The target was a DUF4760 domain-containing protein from Bradyrhizobium.

Target sequence: MQVLDHILRFMTLGTIIVSSIAIYAALHTNNRRVGADIFLKYSDRISNLRRTLPIAAFVERDAPCNLDMTPDERRAAHEIIYSIYELYELKVHGFLPSAIWKIREPDIERTLSLPFFRQELAALEGRFTRHPRFASWLEQLRRG

Starting minibinder sequence: GAKEEAKILADMLKEGNDPEEILQIVALFLKDKDEKNRKAVYKDIVKVLAKADKKRRNGTFTDKDADKLEKELDKIFARA

Predicted structure:
Amino acid sequence: MQVLDHILRFMTLGTIIVSSIAIYAALHTNNRRVGADIFLKYSDRISNLRRTLPIAAFVERDAPCNLDMTPDERRAAHEIIYSIYELYELKVHGFLPSAIWKIREPDIERTLSLPFFRQELAALEGRFTRHPRFASWLEQLRRG
Amino acid sequence: GAKEEAKILADMLKEGNDPEEILQIVALFLKDKDEKNRKAVYKDIVKVLAKADKKRRNGTFTDKDADKLEKELDKIFARA
Repeated sequence: MQVLDHILRFMTLGTIIVSSIAIYAALHTNNRRVGADIFLKYSDRISNLRRTLPIAAFVERDAPCNLDMTPDERRAAHEIIYSIYELYELKVHGFLPSAIWKIREPDIERTLSLPFFRQELAALEGRFTRHPRFASWLEQLRRG
Repeated sequence: GAKEEAKILADMLKEGNDPEEILQIVALFLKDKDEKNRKAVYKDIVKVLAKADKKRRNGTFTDKDADKLEKELDKIFARA
């Protein structure tokens, strides 16, 4: 009688723990679905923006620092930077699964390190003053 | 060969493919070269692509320009 009662209490506690893990796993899976949607939307947006920019903007070294750009091209470059900022904020606030960020991080760091994008980041310097975490991260990339 | 690689890049530029995809394909075509030769050839390829891209973006890029780009790229790849 006492042994059976302890087993039932243990099984009840175990059920609560398993149910809590299952709820956590379901919430985690849903966050991964939302993160995947954000990733695909981000990827499509970035690709479309890159198509409006000259190829010279994406050269890693020996690129001209002062590309002759139209206002639409400059706006596209700034929209790329803002899209990166938005993705970074989703990552920092836990809305973006770490695996998705790891896939994009090398490309993002490469883009922000390109001579042209360093130039455009400098032009946007004041826009990120109220976002010190992102500004600090940008400064780390600049030194690297 | 070099003619096929040149045609692929010229077609990608003509079709307005993503610049990052074009540059990744250039890097792929050069992966088997030594570092010194790869850098020199990459520089020349990018110069030719950037000139043709300016015409494409200005709306003045013709099929004749695409043929010229292909020939220029073929010469560069042949030197590699």

All structures and binding effects described here were computed, not measured.

## Candidate 1: p.Pro19Glu

Binder Pro19, on helix 2, sat against the target's Arg50, Arg51, Ile55 and Phe58. Replacing it with glutamate decreased predicted affinity, so the starting sequence remained the working design. The variant could not be placed reliably on the target. A compact, nonpolar ring probably suited Ile55 and Phe58 better than a carboxylate, which is costly to take out of water.

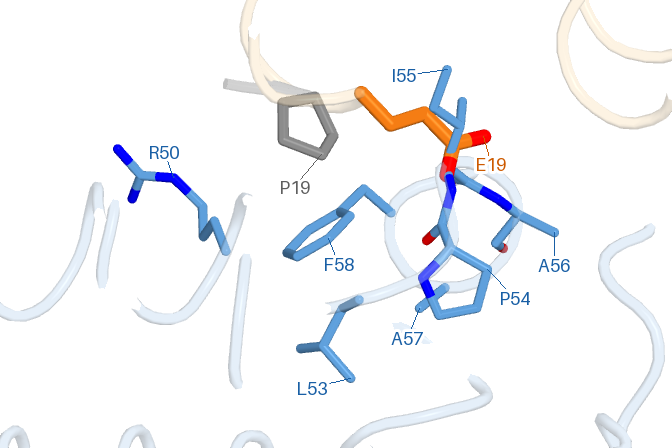
The p.Pro19Glu mutation overlaid on the earlier pose, with the old side chain gray, the new one orange, and target residues including Arg50, Ile55 and Phe58 blue. Throughout, dashed lines are the polar contacts of just the one model drawn; the discussion ignores those that don't recur across predictions.

## Candidate 2: p.Asp18Thr, p.Glu20Asp, p.Arg56Ala

In a binder loop, Asp18 hydrogen-bonded to target Ser47 and formed a salt bridge with Arg50. Binder Glu20, on helix 2, lay against target Arg50 and Phe58 and paired with Arg110, while binder Arg56, on helix 3, only grazed target Arg51.

Changing them to threonine, aspartate and alanine gave a predicted loss, and the set was dropped. No trustworthy pose emerged. Removing one acid and shortening another may have disrupted both salt bridges, but the individual effects could not be separated.

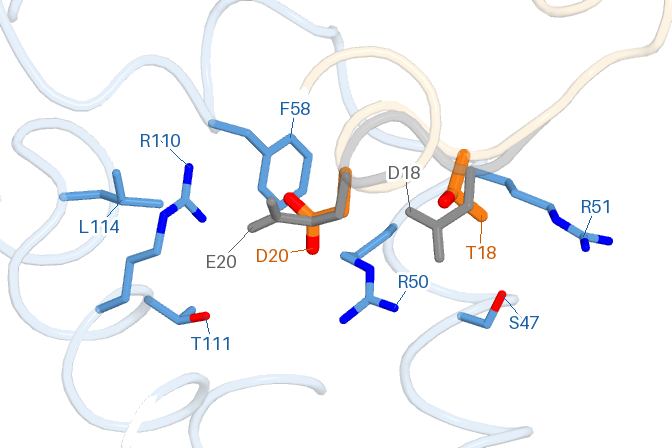
The p.Asp18Thr and p.Glu20Asp mutations on the earlier pose, with target Ser47, Arg50, Phe58 and Arg110.

## Candidate 3: p.Asp18Arg

This mutation reversed the charge of binder Asp18, the partner of target Ser47 and Arg50. Predicted affinity was lower, and aspartate stayed. The model left the binding mode unresolved, but an arginine here would plausibly be repelled by target Arg50 and Arg51.

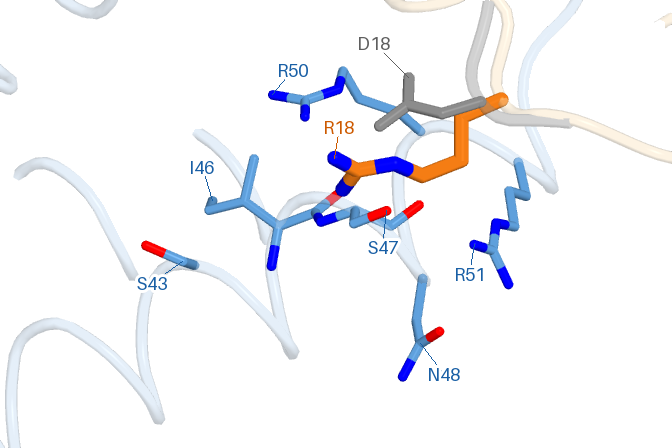
The p.Asp18Arg mutation on the earlier pose, beside target Ser47, Arg50 and Arg51.

## Candidate 4: p.Glu20Tyr

Tyrosine replaced binder Glu20, which had touched target Arg50 and Phe58 and formed a salt bridge with Arg110. Predicted affinity increased, and this became the working design.

Tyr20 rested against target Arg50, Phe58, Asp107 and Arg110 and hydrogen-bonded to Asp107. An aromatic ring offers a broad face to phenylalanine and arginine side chains, and the hydroxyl can donate a hydrogen bond to an acid. Together these apparently outweighed the lost salt bridge.

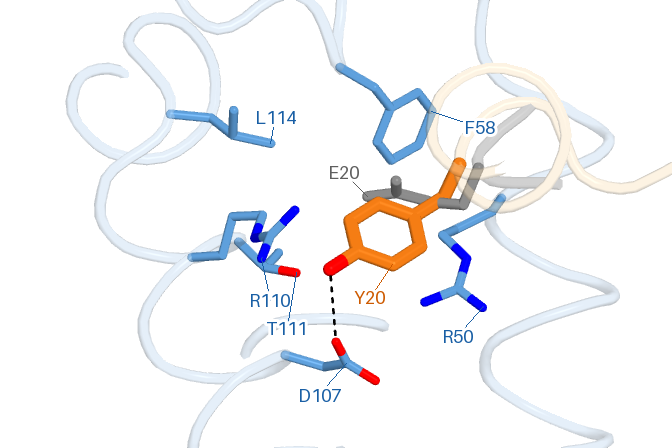
The p.Glu20Tyr mutation among target Arg50, Phe58, Asp107 and Arg110.

## Candidate 5: p.Asp18Leu

Binder Asp18, still paired with target Arg50 in the new working design, was changed to leucine. The predicted loss was large, and the mutation was discarded. There was no dependable pose to inspect. Leucine resembles aspartate in its branching but has no charge, which suggested that filling the space beside Arg50 was not enough.

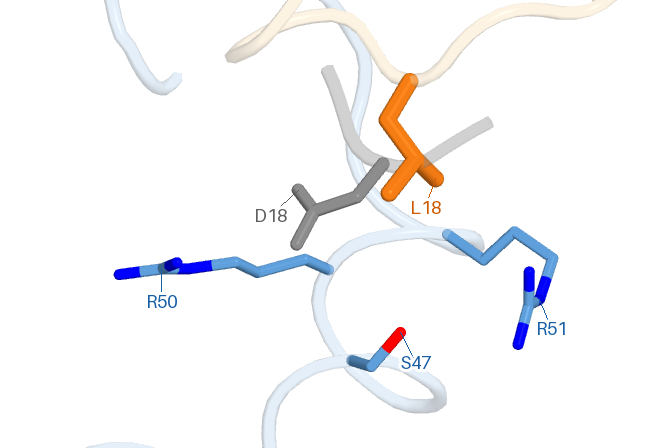
The p.Asp18Leu mutation with target Ser47, Arg50 and Arg51.

## Candidate 6: p.Gly16Tyr, p.Glu21Lys, p.Arg57Glu

The binder's loop residue Gly16 just brushed target Arg51, and its Glu21, on helix 2, had no consistent partner. Binder Arg57, on helix 3, leaned on target Leu53 and Pro54 and formed a salt bridge with Glu73.

With all three replaced, predicted affinity decreased, and the working design stood. Placement on the target was uncertain. An acid facing target Glu73 could have been repelled, or the loop may have needed glycine's flexibility, but neither idea was tested alone.

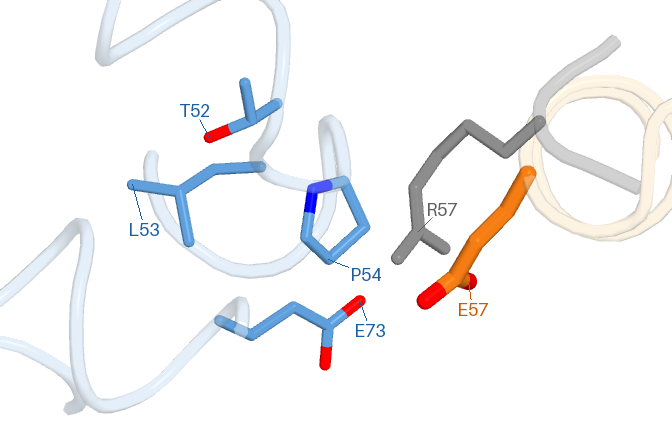
The p.Arg57Glu mutation near target Leu53, Pro54 and Glu73.

## Candidate 7: p.Asp53Thr

Threonine replaced binder Asp53, a helix 3 residue that touched target Ile55 and hydrogen-bonded to its backbone. Predicted affinity was much lower, so Asp53 was retained. No reliable complex was obtained. A carboxylate is a good acceptor for an exposed backbone NH, and threonine's shorter, beta-branched side chain probably could not reproduce that geometry.

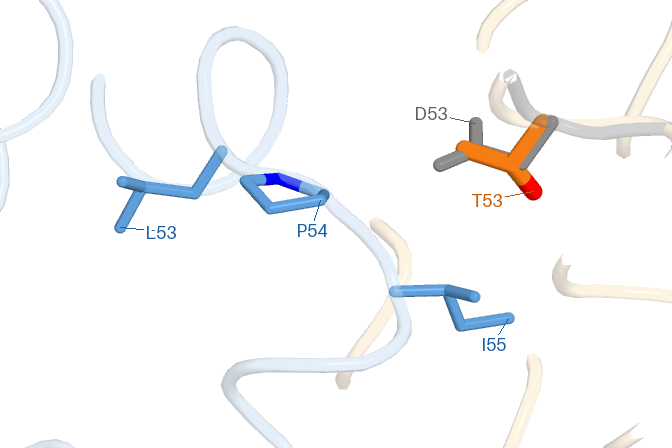
The p.Asp53Thr mutation on the earlier pose, next to target Leu53, Pro54 and Ile55.

## Candidate 8: p.Arg57Gln

Binder Arg57, which contacted target Leu53 and Pro54 and paired with Glu73, became a neutral glutamine. Predicted affinity was essentially unchanged, and the working design kept arginine.

Gln57 touched only target Pro54. Elsewhere, binder Leu23 reached target Val59 and binder Lys43 reached target Pro64. Either the salt bridge contributed little or these new contacts made up for it.

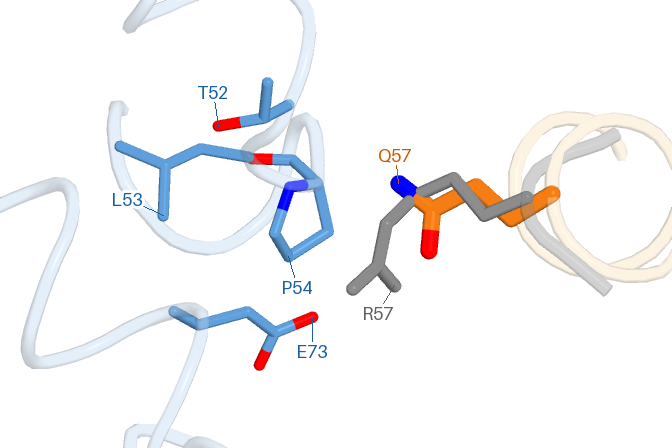
The p.Arg57Gln mutation with target Leu53, Pro54 and Glu73.

## Candidate 9: p.Tyr20Lys

Lysine took the place of binder Tyr20, which lay among target Arg50, Phe58 and Arg110 and hydrogen-bonded to Asp107. The result was a predicted loss, and tyrosine stayed. The variant had no well-defined pose. Although lysine might in principle pair with Asp107, it lacked the ring and brought positive charge near two target arginines, either of which could have hurt.

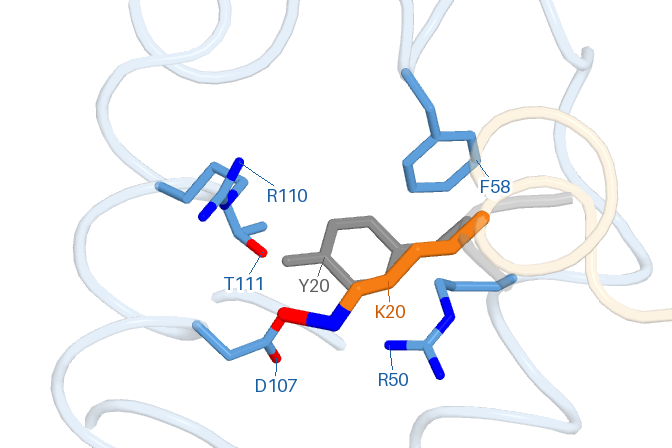
The p.Tyr20Lys mutation among target Arg50, Phe58, Asp107 and Arg110.

## Candidate 10: p.Leu23Met

Binder Leu23, on helix 2, rested on target Ile55 and Phe58. Swapping it for methionine produced a large predicted gain, and the working design now carried both Tyr20 and Met23.

Met23 touched the same two target residues, but the binder settled into a different position. Its Leu13 and Ile22 now met target Ile55, and its Tyr42 met target Val59. The flexible, unbranched methionine may have let the helices seat more closely around this hydrophobic patch, spreading the benefit beyond the mutated residue.

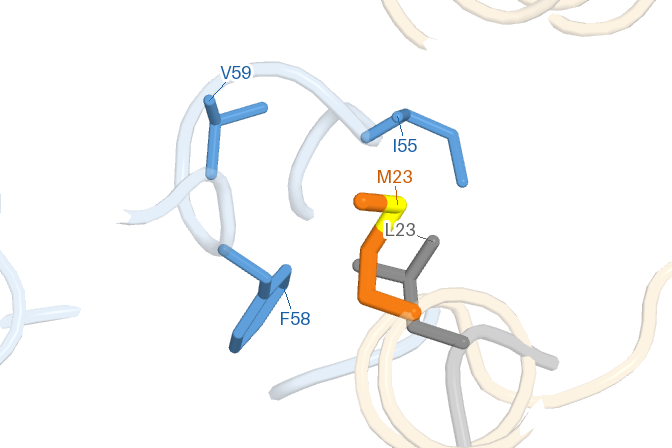
The p.Leu23Met mutation with target Ile55, Phe58 and Val59.

## Candidate 11: p.Gly16Glu, p.Met23Trp, p.Gln24Glu

Before these mutations, binder Gly16 skimmed target Arg51, binder Met23 covered target Ile55 and Phe58, and its helix 2 neighbor Gln24 touched target Arg110. Predicted affinity decreased, and none of the three was kept.

Glu16 remained marginal. Trp23 contacted target Ile55, Phe58 and Val59 and hydrogen-bonded to the Ile55 backbone, while Glu24 paired with target Arg110 but sat near the like-charged Asp107. The binder moved, so that its Asp18 regained a hydrogen bond to target Ser47 and its Arg57 lost those to the backbone of target Thr52 and Leu53. Tryptophan's bulk or the repulsion between acids may have outweighed the added contacts.

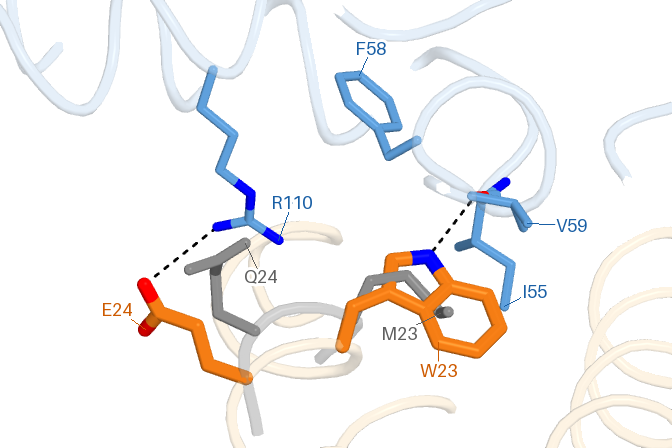
The p.Met23Trp and p.Gln24Glu mutations with target Ile55, Phe58, Val59 and Arg110.

## Candidate 12: p.Asp53Leu

Here leucine replaced binder Asp53, which hydrogen-bonded to the backbone of target Ile55. Predicted affinity decreased sharply, leaving the working design as it was. The model found no convincing arrangement. Leucine might seem a natural neighbor for isoleucine, but its side chain cannot hydrogen-bond, and it probably left a polar backbone group without a partner.

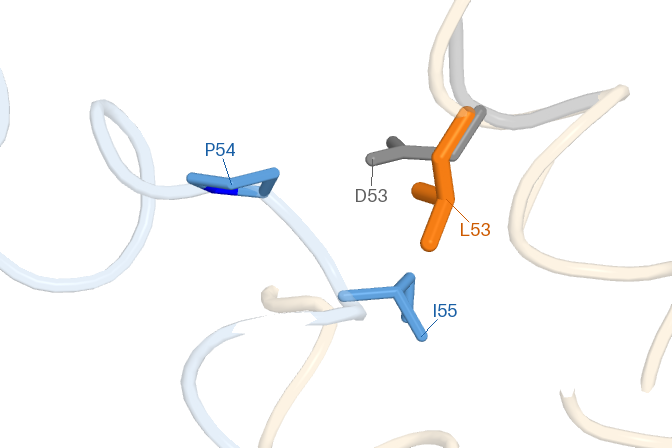
The p.Asp53Leu mutation on the earlier pose, beside target Pro54 and Ile55.

## Candidate 13: p.Arg57Phe

In the working design, binder Arg57 hydrogen-bonded to the backbone of target Thr52 and Leu53, touched Leu53 and Pro54, and paired with Glu73. Phenylalanine left predicted affinity about level and was not adopted.

The ring lay against target Thr52, Leu53 and Pro54, while binder Leu13 lost contact with target Ile55. Packing apparently could stand in for polar interactions here. Arginine, glutamine and phenylalanine all reached Pro54, so positive charge seemed dispensable.

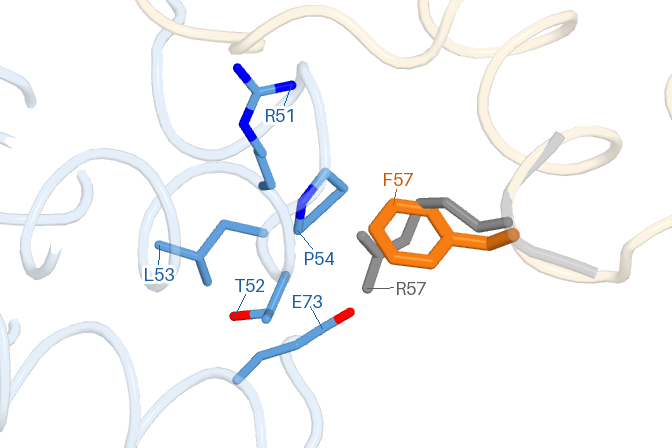
The p.Arg57Phe mutation near target Thr52, Leu53, Pro54 and Glu73.

## Candidate 14: p.Asn17Asp, p.Ala27Lys, p.Ala50Val

Binder Asn17, in the loop, made only glancing contact with target Arg51. Neither Ala27 on binder helix 2 nor Ala50 on helix 3 engaged the target consistently. With the three mutations, predicted affinity was higher, and all entered the working design.

Lys27 formed a salt bridge with target Glu60, Val50 touched target Ala56, and Asp17 stayed peripheral. Binder Leu49 gained contact with target Ile55, binder Tyr42 traded target Val59 for Ala63, and binder Arg57 stopped packing against target Leu53. Extending two short side chains toward compatible partners likely helped, though no single mutation could be credited.

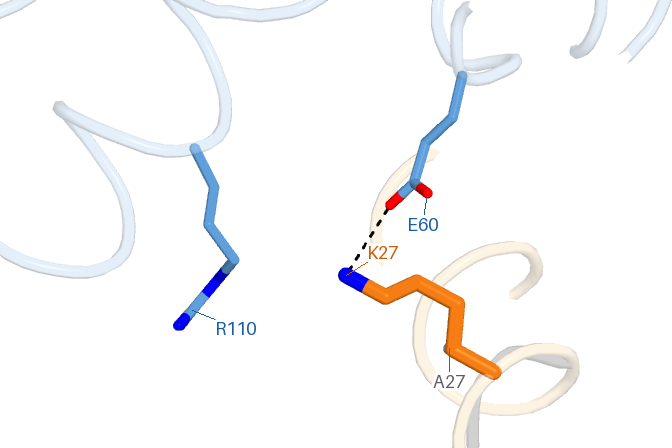
The p.Ala27Lys mutation with target Glu60 and Arg110, the old binder overlaid on the new pose.

## Candidate 15: p.Asp18Tyr

Tyrosine was substituted for binder Asp18, the salt-bridge partner of target Arg50. This brought a predicted loss and was not carried forward.

Tyr18 found no lasting contact. Binder Pro19 moved from target Arg50 to Arg51, the binder's Gly16 backbone lost its hydrogen bond to Arg51, and binder Lys43 left target Pro64. As with arginine and leucine at this position, the simplest explanation was the missing negative charge beside Arg50.

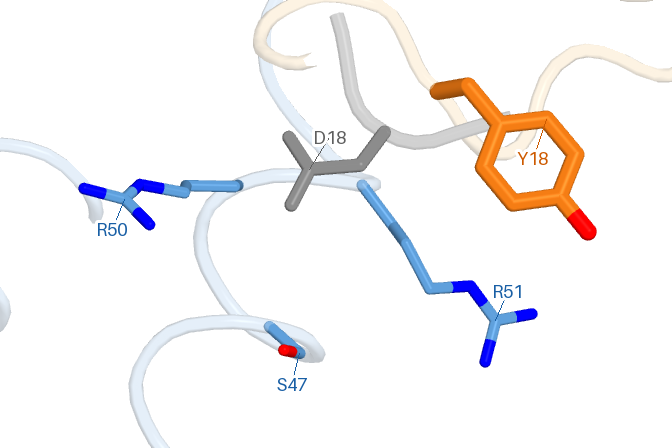
The p.Asp18Tyr mutation beside target Ser47, Arg50 and Arg51.

## Candidate 16: p.Met12Ala, p.Glu21Arg, p.Met23Ile

Binder Met12, on helix 1, had no regular target contact, binder Glu21 scarcely reached target Arg50, and binder Met23 lay on target Ile55 and Phe58. Predicted affinity was lower after these mutations, and the working design was retained.

Neither Ala12 nor Arg21 held a steady contact, and Ile23 kept target Ile55 but not Phe58. Binder Lys27 lost its packing against target Glu60, and binder Tyr42 and Gly16 lost their hydrogen bonds to target Glu60 and Arg51, respectively. Binder Asp18 and Arg57 did regain target Ser47 and Leu53. A poorer fit of branched isoleucine was a plausible cause, although the other mutations may have contributed.

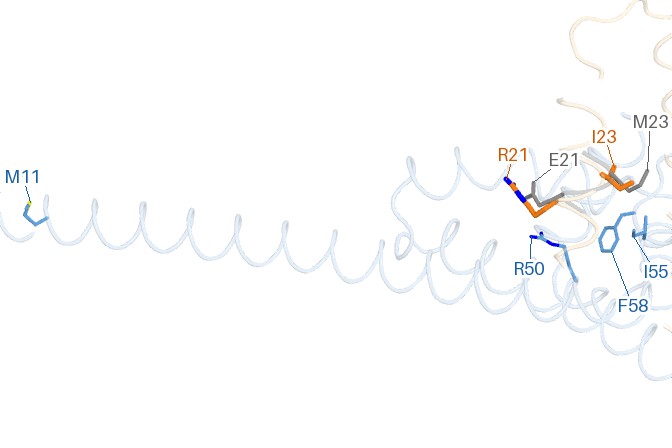
The p.Met23Ile and p.Glu21Arg mutations with target Arg50, Ile55 and Phe58.

## Candidate 17: p.Tyr20Asp, p.Val50Tyr, p.Asp53Met

Binder Tyr20 lay against target Arg50, Phe58 and Asp107 and hydrogen-bonded to Asp107 and Arg110. Binder Val50 touched target Ala56, and binder Asp53 held the backbone of target Ile55.

Replacing all three caused a large predicted loss, and the candidate was set aside. Its pose was too uncertain to interpret. Losing Asp53 might have been enough, given the earlier single mutations there, but removing the ring at position 20 or crowding position 50 could also have mattered.

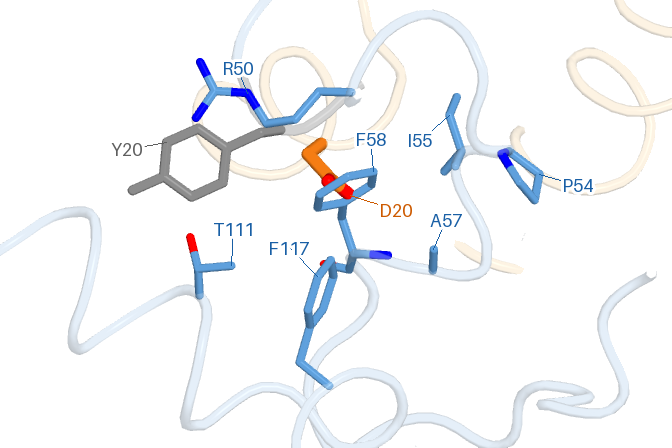
The p.Tyr20Asp mutation on the earlier pose, with target residues including Arg50, Ile55 and Phe58.

## The resulting design and what the predictions favored

Candidate 14 was the best overall, with much higher predicted affinity than the start and a confidently modelled interface. It carried p.Asn17Asp, p.Glu20Tyr, p.Leu23Met, p.Ala27Lys and p.Ala50Val.

Final sequence: GAKEEAKILADMLKEGDDPYEIMQIVKLFLKDKDEKNRKAVYKDIVKVLVKADKKRRNGTFTDKDADKLEKELDKIFARA

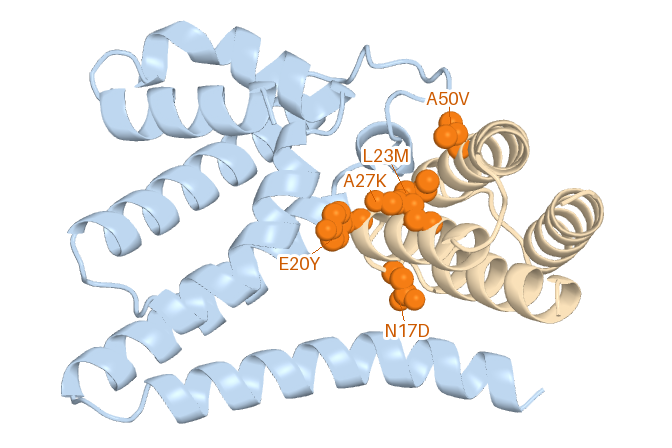
The whole final complex, with the target pale blue, the binder pale orange and side chains that differ from the start as orange spheres.

The predictions favored a nonpolar center over target Ile55 and Phe58. Binder Pro19 and Met23 covered both, with Leu13, Ile22 and Leu49 also surrounding Ile55. Flexible methionine did best at position 23, and tyrosine did best at position 20, where it combined ring packing with hydrogen bonds to target Asp107 and Arg110.

They also favored two binder aspartates as anchors: Asp18 for target Arg50, and Asp53 for the backbone of target Ile55. At the edges, a lysine facing target Glu60 and a valine against target Ala56 belonged to a favorable combination, while binder position 57 tolerated glutamine or phenylalanine.

The changes to avoid, as modelled, were replacing either anchoring aspartate, putting glutamate at binder position 19, and putting lysine at 20. Tryptophan or isoleucine at 23 and glutamate at 57 were also suspect, although they appeared only alongside other mutations.